Designing a minibinder against a RimJ/RimL family N-acetyltransferase

The target is a RimJ/RimL family protein N-acetyltransferase from Micrococcales, possibly a single domain of it. Nothing here was tested at the bench: the structures and all effects on binding are computed.

Target sequence: MTRPTELDVPTLVWHDPSLSPAVSLHRLDLATIDALARGDLAAARVSSGLTLDPHLVADGSRGVWRVRSTQIAEHAAHAPWITRALVLGGDVVGKAGFHGPPEPGTGMVEVGYSVAPERRRQGLGRAALRLMRAVAEHAPDARVLRATVSPGNVASRNLVLSEGLVEVGEQWDDEDGLEIVYEARLG

Starting design: DKREQFRREFDRFMRRFRRENPDATDDEILDAALAFLRWFSRRYGVTDLITLFFRLLLRLFGF

Predicted complex (target, then binder):
């Protein structure tokens, strides 16, 4: 018997069995995030009960987990929205989530995702984006889905365009230069 | 727009901070970023910058 769809933001596992591939997004507790931030994959695997992939503690990833730990400590209500483990068939294949809850006023939520290098080009980024969109469409205060993509990231640009996001503008980062903003309205 | 002003000034502040503190730890970087957010919010009477702040901070760490 198929489990019911879990698209409510507070649930521990987001999934939608109507999507293919049928990925899920598993919430990570603070102990797991702290272990990942310090590079302790073994402790993170114990505390989460997931076989977390080594790429989650690779170059640059520890800083992301440190930011997420700080974010939860400063604003506990952000925890359900932010980065989760991306799972397919019991395998952790990446990470994905929102940068935070909907922006007041606009209802904008921005997505981030990263697929393990060995699992790329298997439709997993698209599956993650589709699942996050379904979660956002189910959330009462989310009205705009945003992805920000550098011009050189052709794969992500093609992905967001293929999923119906449209270019709505640019933003300049003094460090990274031009970034292209893609959005879709929700609901 | 205070959100755009925050983005520009935060980027400028963090670029200067990292240049002047090349050995800063992630904790020191986060502390400086939080201090800037609190200063800016108080200075201009703005309280809706939290989500923007964490978006910018994540990009600083490559996400």
């Amino acid at each position: 018997m198929t489990r019911p769809t879990e698209l409510d933001v507070p649930t521990l596992v987001w999934h939608d069995p109507s999507l293919s591939p049928a990925v899920s997004l598993h919430r990570l507790d603070l102990a797991t995030i702290d272990a990942l931030a310090r590079g302790d994959l073994a402790a993170a695997r114990v505390s989460s009960g997931l076989t977390l992939d080594p790429h989650l503690v690779a170059d640059g990833s520890r800083g992301v987990w440190r930011v997420r730990s700080t974010q939860i400590a400063e604003h506990a209500a952000h925890a359900p929205w932010i980065t989760r483990a991306l799972v397919l068939g019991g395998d952790v294949v990446g990470k994905a989530g929102f940068h935070g809850p909907p922006e007041p006023g606009t209802g904008m939520v921005e997505v981030g995702y990263s697929v393990a290098p060995e699992r790329r080009r298997q439709g997993l980024g698209r599956a993650a984006l589709r699942l996050m969109r379904a979660v956002a469409e189910h959330a009462p205060d989310a009205r705009v889905l945003r992805a920000t993509v550098s011009p050189g990231n052709v794969a992500s640009r093609n992905l967001v365009l293929s999923e119906g996001l449209v270019e709505v503008g640019e933003q300049w980062d003094d460090e990274d230069g031009l970034e292209i903003v893609y959005e879709a309205r929700l609901g | 727009d205070k959100r755009e002003q925050f983005r520009r000034e935060f980027d400028r502040f963090m670029r200067r901070f990292r240049r002047e503190n090349p050995d800063a730890t992630d904790d020191e970087i986060l502390d400086a970023a939080l201090a800037f957010l609190r200063w800016f919010s108080r200075r201009y009477g703005v309280t809706d910058l939290i989500t923007l702040f964490f978006r910018l901070l994540l990009r600083l760490f490559g996400f």

The starting design has 63 residues and three helices. On helix 3, Phe54, Leu57, Leu58 and Phe61 rest against the target helix bearing Val64, Val67, Thr70 and Gln71, while Arg55 and Arg59 pair with the target's Glu110. Helix 2 forms salt bridges to target Arg66 and Glu74, and arginines on helix 1 reach target Glu103, Asp174 and Glu175. Each trial mutates the current lead, the best design so far, and is compared with it.

Trial 1. Problem: Arg59, on binder helix 3, forms a salt bridge with target Glu110. Is the R59K variant predicted to lose affinity? Solution: No, predicted affinity is preserved, and the current lead stays. Lys59 keeps that bridge and adds one to target Glu179, while binder Leu34 settles on target Thr70. Either positive side chain seems to suit this acidic patch.

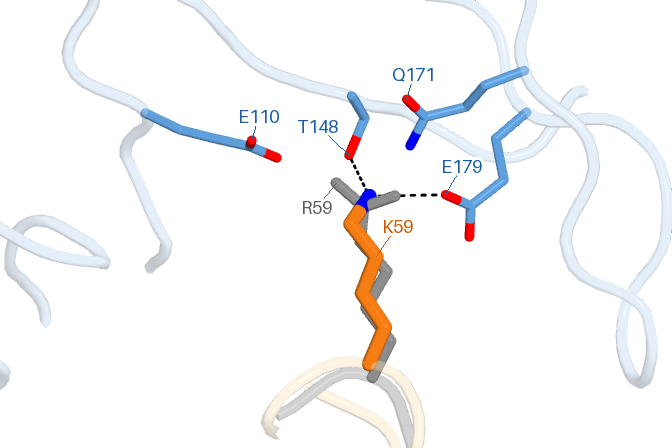
R59K near target Glu110 and Glu179, with the old side chain gray, the new one orange and target residues blue. Here and below, any dashes link polar atoms that lie close in one sampled model; some don't hold up in repeat predictions, and the text doesn't count them.

Trial 2. Problem: Leu58, on helix 3, lies against target Val64, Val67, Arg68 and His99. Does L58W bring about stronger predicted binding? Solution: No; modelled binding about matches the current lead, which is retained. Trp58 touches target Arg68, Ile82, Phe98 and His99 and hydrogen-bonds to Gln71. It gives up the valines, however, and binder Arg15 loses its bridge to target Asp174, so gains and losses may cancel.

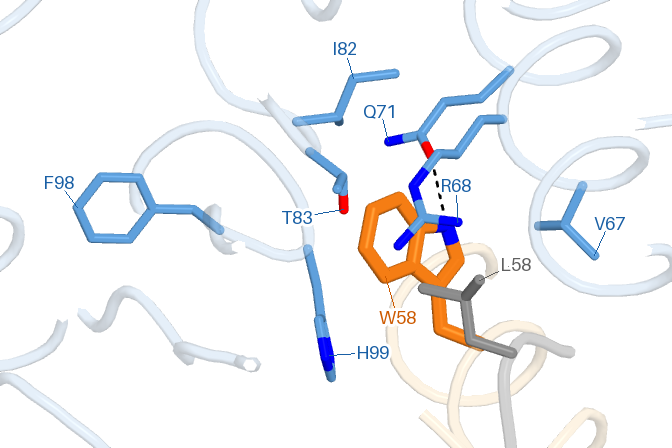
L58W among target Val67, Arg68, Gln71, Ile82, Phe98 and His99.

Trial 3. Problem: Binder Arg59 still pairs with target Glu110. Does the R59Y variant gain or lose affinity in the model? Solution: It loses predicted affinity and is dropped. The variant cannot be placed reliably, so its contacts are unknown. Since lysine serves here, the likely trouble is trading a flexible positive side chain for a neutral ring among carboxylates.

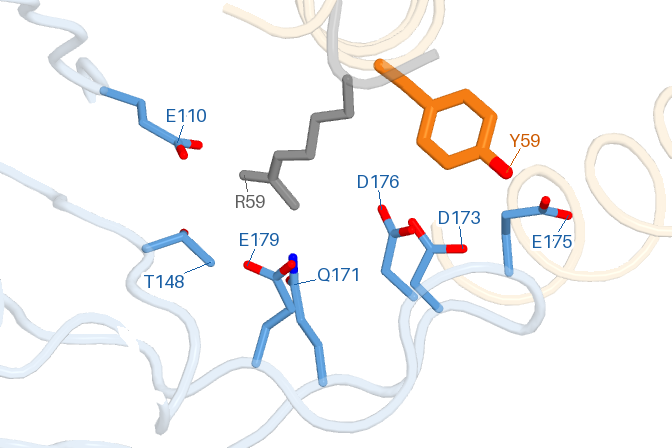
R59Y, laid onto the earlier design's pose, near target Glu110, Thr148 and Glu179.

Trial 4. Problem: L58A shortens the helix 3 leucine that contacts target Val64, Val67, Arg68 and His99. Is it correct to expect this variant to outperform the current lead in binding? Solution: Correct; it does so in the prediction and becomes the current lead. Ala58 only grazes the target, but binder Thr51 now meets target Gly100, and binder Phe63 reaches target Thr83 and Tyr113. Tryptophan matches leucine, so bulk is tolerated, yet a small side chain may let the neighboring residues seat better.

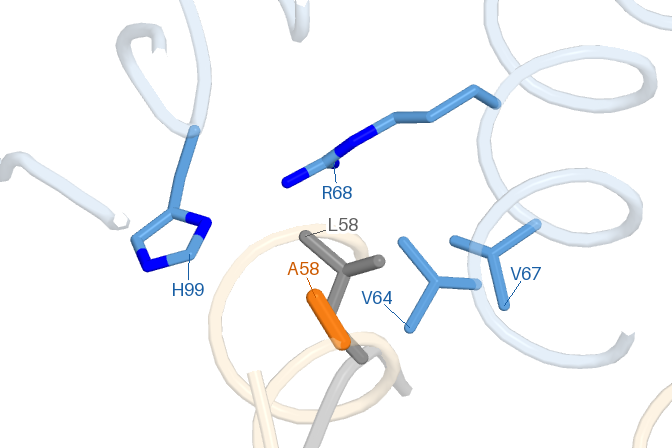
L58A facing target Val64, Val67, Arg68 and His99.

Trial 5. Problem: Asp26, on helix 2, lightly brushes target Gly63 and Arg66. Would the D26E variant be a stronger or a weaker candidate for binding? Solution: Weaker, the prediction suggests, and it is set aside. Glu26 keeps the charge and skims target Arg62 and Gly63. Such faint contacts do not explain the decline.

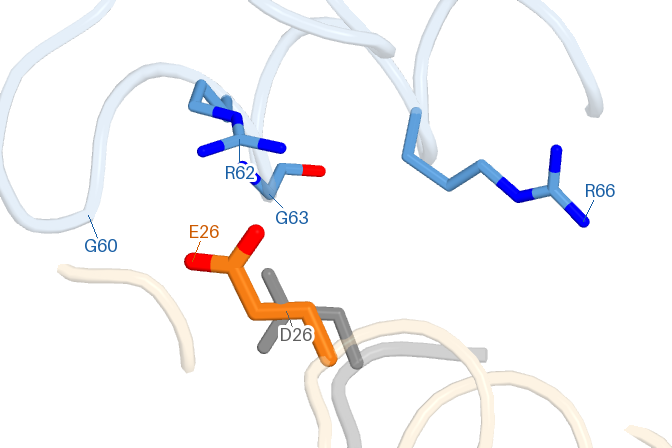
D26E beside target Arg62, Gly63 and Arg66.

Trial 6. Problem: On helix 3, Thr51 rests on target Gly100 and Arg59 now lies against target Thr148. Is the T51I, R59K variant predicted to lose affinity? Solution: No, it gains predicted affinity and becomes the current lead. Ile51 leans on target Pro101 and Glu103, and Lys59 hydrogen-bonds to target Thr148. A greasier side chain plausibly suits this proline-rich loop. R59K alone is neutral in trial 1, which hints at Ile51, but that background differs and the credit remains shared.

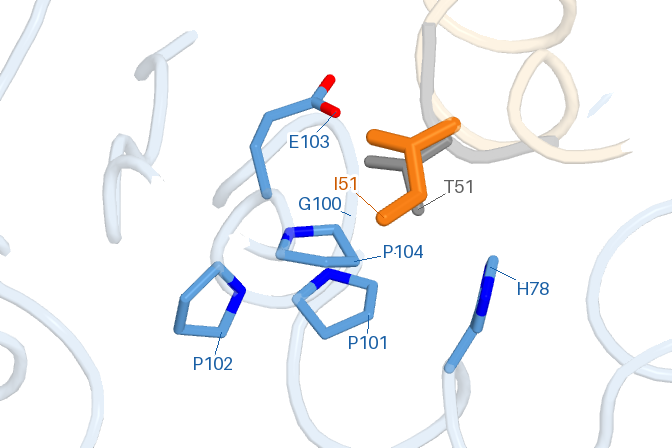
T51I against the target loop from Gly100 to Pro104.

Trial 7. Problem: On helix 3, Leu57 contacts target Val67, and Ala58 grazes target Val64, Val67, Arg68 and His99. Do L57F and A58K bring about stronger predicted binding? Solution: No, modelled binding weakens sharply, and both are discarded. No dependable binding arrangement emerges. The phenyl ring could crowd target Val67, or the lysine could be repelled by target Arg68; the trial cannot separate the two.

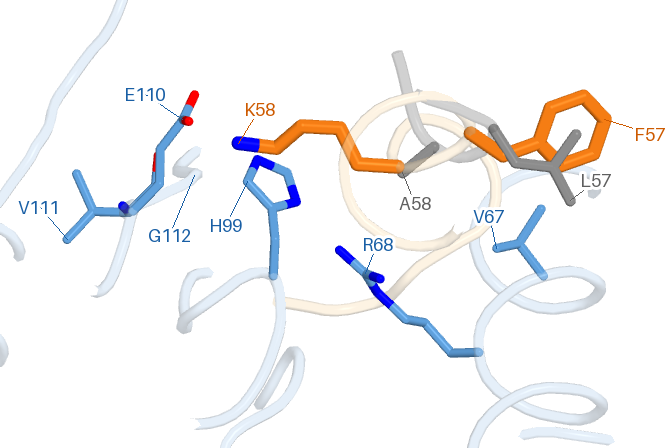
A58K and L57F, laid onto the earlier design's pose, near target Val67, Arg68 and His99.

Trial 8. Problem: On helix 3, Phe54 covers target Val67, Thr70 and Gln71, while Leu60 just reaches target Glu175. Does the F54L, L60V variant gain or lose affinity in the model? Solution: It loses a great deal of predicted affinity and is not kept. Its position on the target is uncertain. Leucine may cover the target helix less well than a flat ring, though valine, a poorer helix former, could also unsettle helix 3.

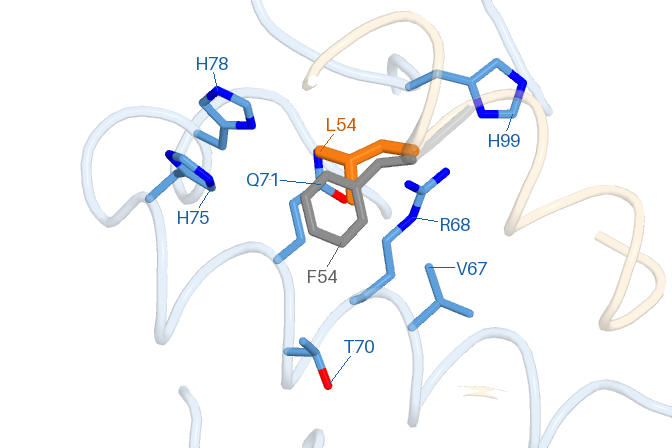
F54L, laid onto the earlier design's pose, near target Val67, Thr70 and Gln71.

Trial 9. Problem: On helix 3, Ile50 lies on target His75, and Ala58 sits loosely by the target's valines, Arg68 and His99. Is it correct to expect the I50T, A58D variant to outperform the current lead? Solution: Incorrect; it underperforms badly in predicted binding and is dropped. Thr50 still touches His75, Asp58 contacts His99 and forms a salt bridge with Arg68, and binder Arg38 pairs with target Glu74. These bridges may not repay the cost of partly burying a carboxylate or of losing isoleucine's nonpolar surface.

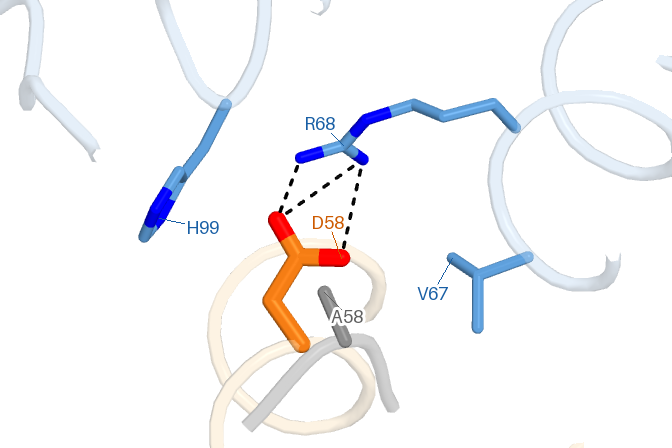
A58D facing target Val67, Arg68 and His99.

Trial 10. Problem: Arg18, on helix 1, pairs with target Glu175, and Phe54 spans target Val67, Thr70 and Gln71. Would the R18K, F54M variant be a stronger or a weaker candidate for binding? Solution: Far weaker, by prediction, so the current lead stands. The variant finds no trustworthy placement. R18K preserves charge, and trial 8 also removes Phe54, so suspicion falls on the missing ring, although neither trial isolates it.

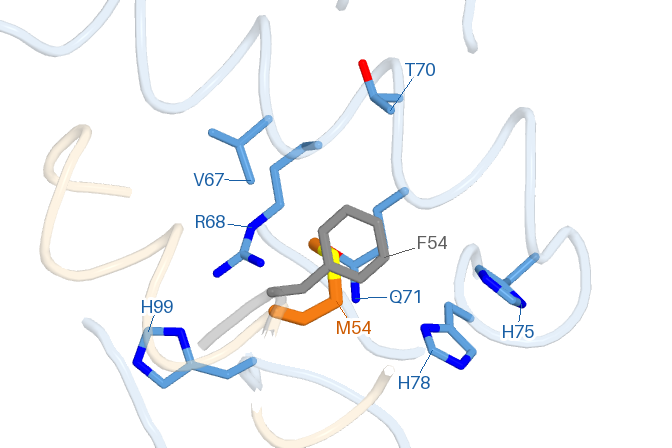
F54M, laid onto the earlier design's pose, near target Val67, Thr70 and Gln71.

Trial 11. Problem: Asp11, on helix 1, brushes target Asp173 and Asp174, and Leu34, on helix 2, brushes target Thr70 and Glu74. Is the D11N, L34M variant predicted to lose affinity? Solution: No, it gains greatly in predicted affinity and becomes the current lead. Asn11 stays near Asp173, and Met34 keeps the same light contacts. Binder Arg7 now hydrogen-bonds to the backbone of target Trp172, and binder Arg19 pairs with target Glu175. Removing a negative charge may let helix 1 settle against this acidic stretch, but a contribution from Met34 cannot be excluded.

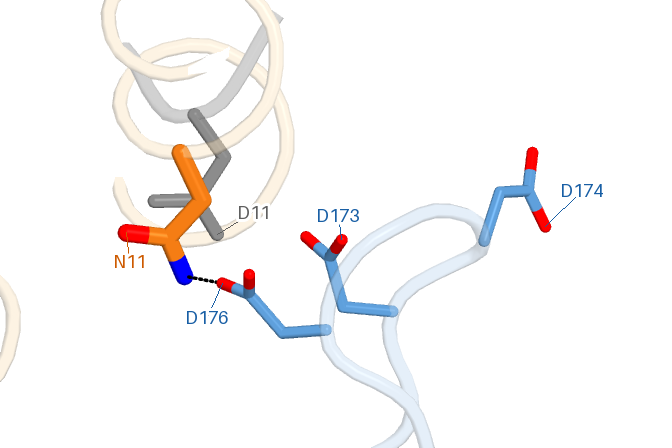
D11N beside target Asp173, Asp174 and Asp176.

Trial 12. Problem: Binder Asn11 skims target Asp173, and binder Ala58 skims target Val64, Val67, Arg68 and His99. Do N11Y and A58P bring about stronger predicted binding? Solution: No; modelled binding is about level, and the current lead stays. Tyr11 rests on Asp173 and Pro58 on His99. Binder Met34 gains target Thr70, while binder Phe54 exchanges it for Val67 and a backbone hydrogen bond to Arg68. Binder Arg15 and Arg19 lose their bridges to target Asp176 and Glu175, perhaps offsetting the gains.

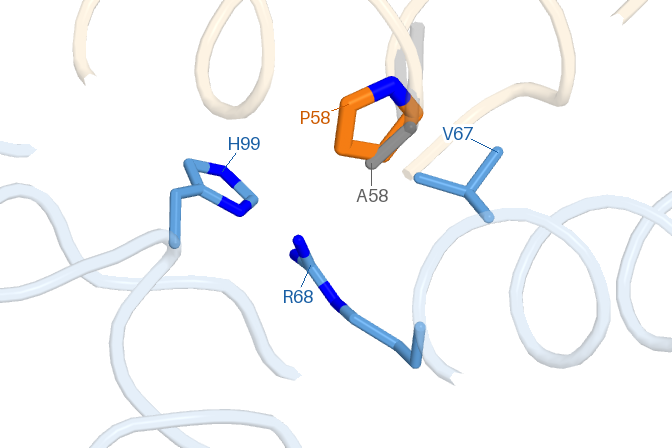
A58P facing target Val67, Arg68 and His99.

Trial 13. Problem: Arg12, on helix 1, just touches target Asp174, and Ile51, on helix 3, leans on target Pro101 and Glu103. Does the R12E, I51M variant gain or lose affinity in the model? Solution: It loses predicted affinity heavily and is discarded. Met51 keeps the same partners, Glu12 makes no lasting contact, and the bridges from binder Arg15 and Arg19 to target Asp176 and Glu175 disappear. Repulsion from the acidic stretch is plausible, though trial 12 loses those bridges without a net penalty, and methionine may also fit less well.

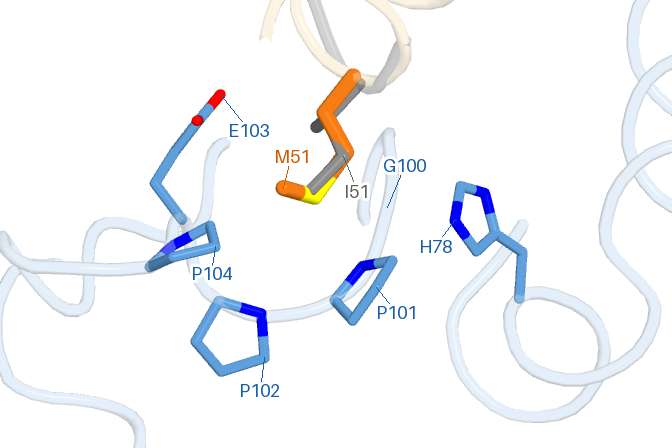
I51M against the target loop from Gly100 to Pro104.

Trial 14. Problem: Leu30, on helix 2, contacts target Arg66, Val67 and Thr70. Arg55, on helix 3, lies on target His99 and pairs with Glu103 and Glu110, despite the like charge of nearby Arg146. Is it correct to expect the L30D, R55Q variant to outperform the current lead? Solution: Incorrect; its predicted binding is far poorer, and it is dropped. Asp30 trades its packing for a bridge to Arg66. Gln55 still touches His99 but offers Glu110 a hydrogen bond in place of the bridges, and binder Phe63 leaves target Ser114. Lost nonpolar cover and lost charge pairing could both contribute.

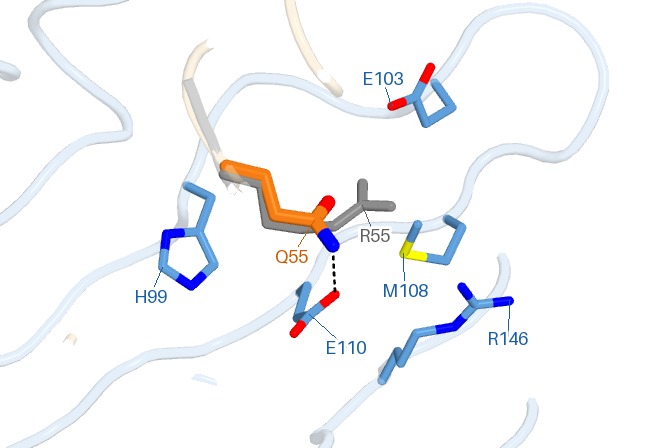
R55Q among target His99, Glu103, Glu110 and Arg146.

Trial 15. Problem: Asp27, on helix 2, pairs with target Arg66, and Leu52, on helix 3, grazes target Glu103. Would the D27E, L52S variant be a stronger or a weaker candidate for binding? Solution: Weaker, according to the model, so neither mutation is kept. Glu27 holds no persistent contact, while Ser52 still grazes Glu103. The bridge may depend on aspartate's shorter reach, although serine could also weaken helix 3.

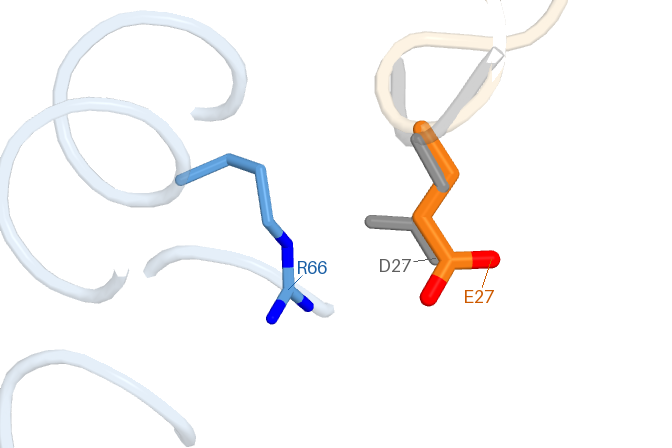
D27E near target Arg66.

Trial 16. Problem: Glu4, on helix 1, has no regular target partner, while binder Arg55 contacts target His99 and bridges to Glu103 and Glu110. Is the E4D, R55H variant predicted to lose affinity? Solution: Yes, predicted affinity is lost, and the current lead remains. Asp4 is likewise unengaged. His55 touches His99 and hydrogen-bonds to Glu110 without either bridge, and binder Lys59 shifts from target Glu110 and Thr148 to Glu179. Together with trial 14, this suggests that position 55 needs a full positive charge, though it is never changed alone.

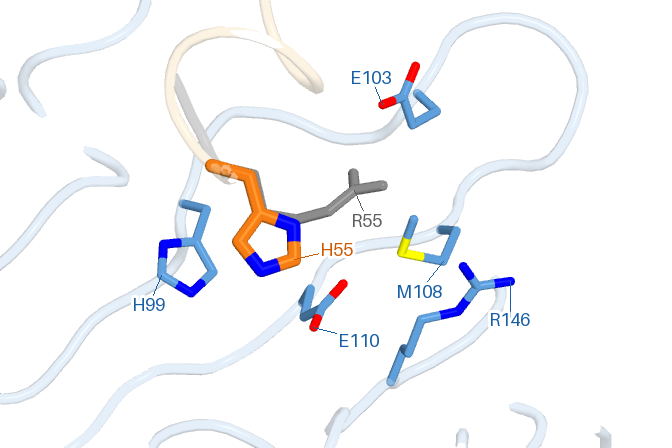
R55H among target His99, Glu103, Glu110 and Arg146.

Trial 17. Problem: Asp23, in the loop between binder helices 1 and 2, makes no sustained contact with the target. Does D23N bring about stronger predicted binding? Solution: No; modelled binding about matches the current lead, which is kept. Asn23 also stays clear of the target, so its charge probably matters little.

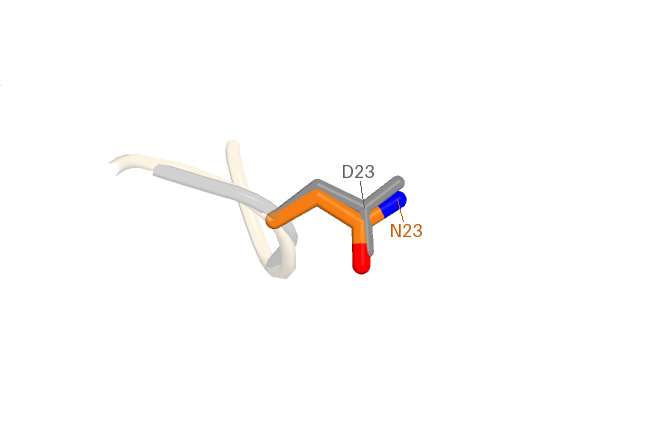
D23N, with no target residue close enough to be drawn.

The best design overall comes from trial 11 and carries D11N, L34M, T51I, L58A and R59K. It is predicted to bind far better than the start, with a confidently modelled interface.

Final design: DKREQFRREFNRFMRRFRRENPDATDDEILDAAMAFLRWFSRRYGVTDLIILFFRLLAKLFGF

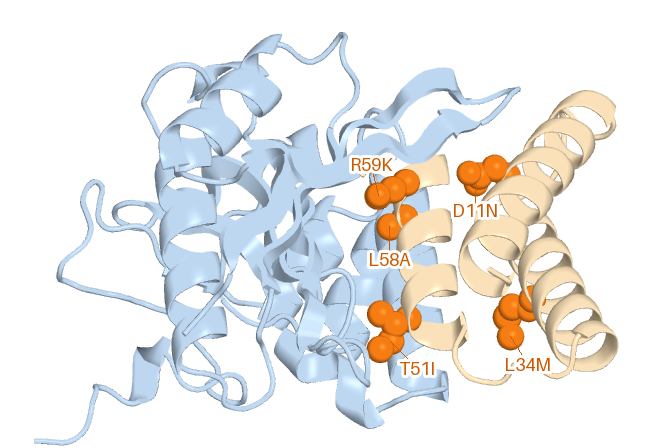
The whole final complex, with the target pale blue, the binder pale orange and side chains that differ from the start as orange spheres.

For this target, the predictions favor nonpolar cover along the helix running from Gly63 to His75, supplied by binder Leu30, Ile50, Phe54, Leu57 and Phe61. Ile51 meets the target's proline-rich loop, and the terminal Phe63 nestles among target Val64, Lys95, His99 and Tyr113. Position 58 does best small and uncharged, with alanine preferred.

Around this core, the predictions favor complementary charge: arginine at binder position 55 and lysine or arginine at 59 for target Glu110, and aspartate at 27 for target Arg66. Helix 1 does best presenting Arg7, Arg15 and Arg19 to the target stretch from Gln171 to Asp176, with a neutral residue at 11.

The predictions discourage tyrosine at binder position 59 and glutamate at 26. Less certainly, because these mutations come in pairs, they discourage acids at 12 or 30, either charge at 58, and giving up Phe54 or Arg55.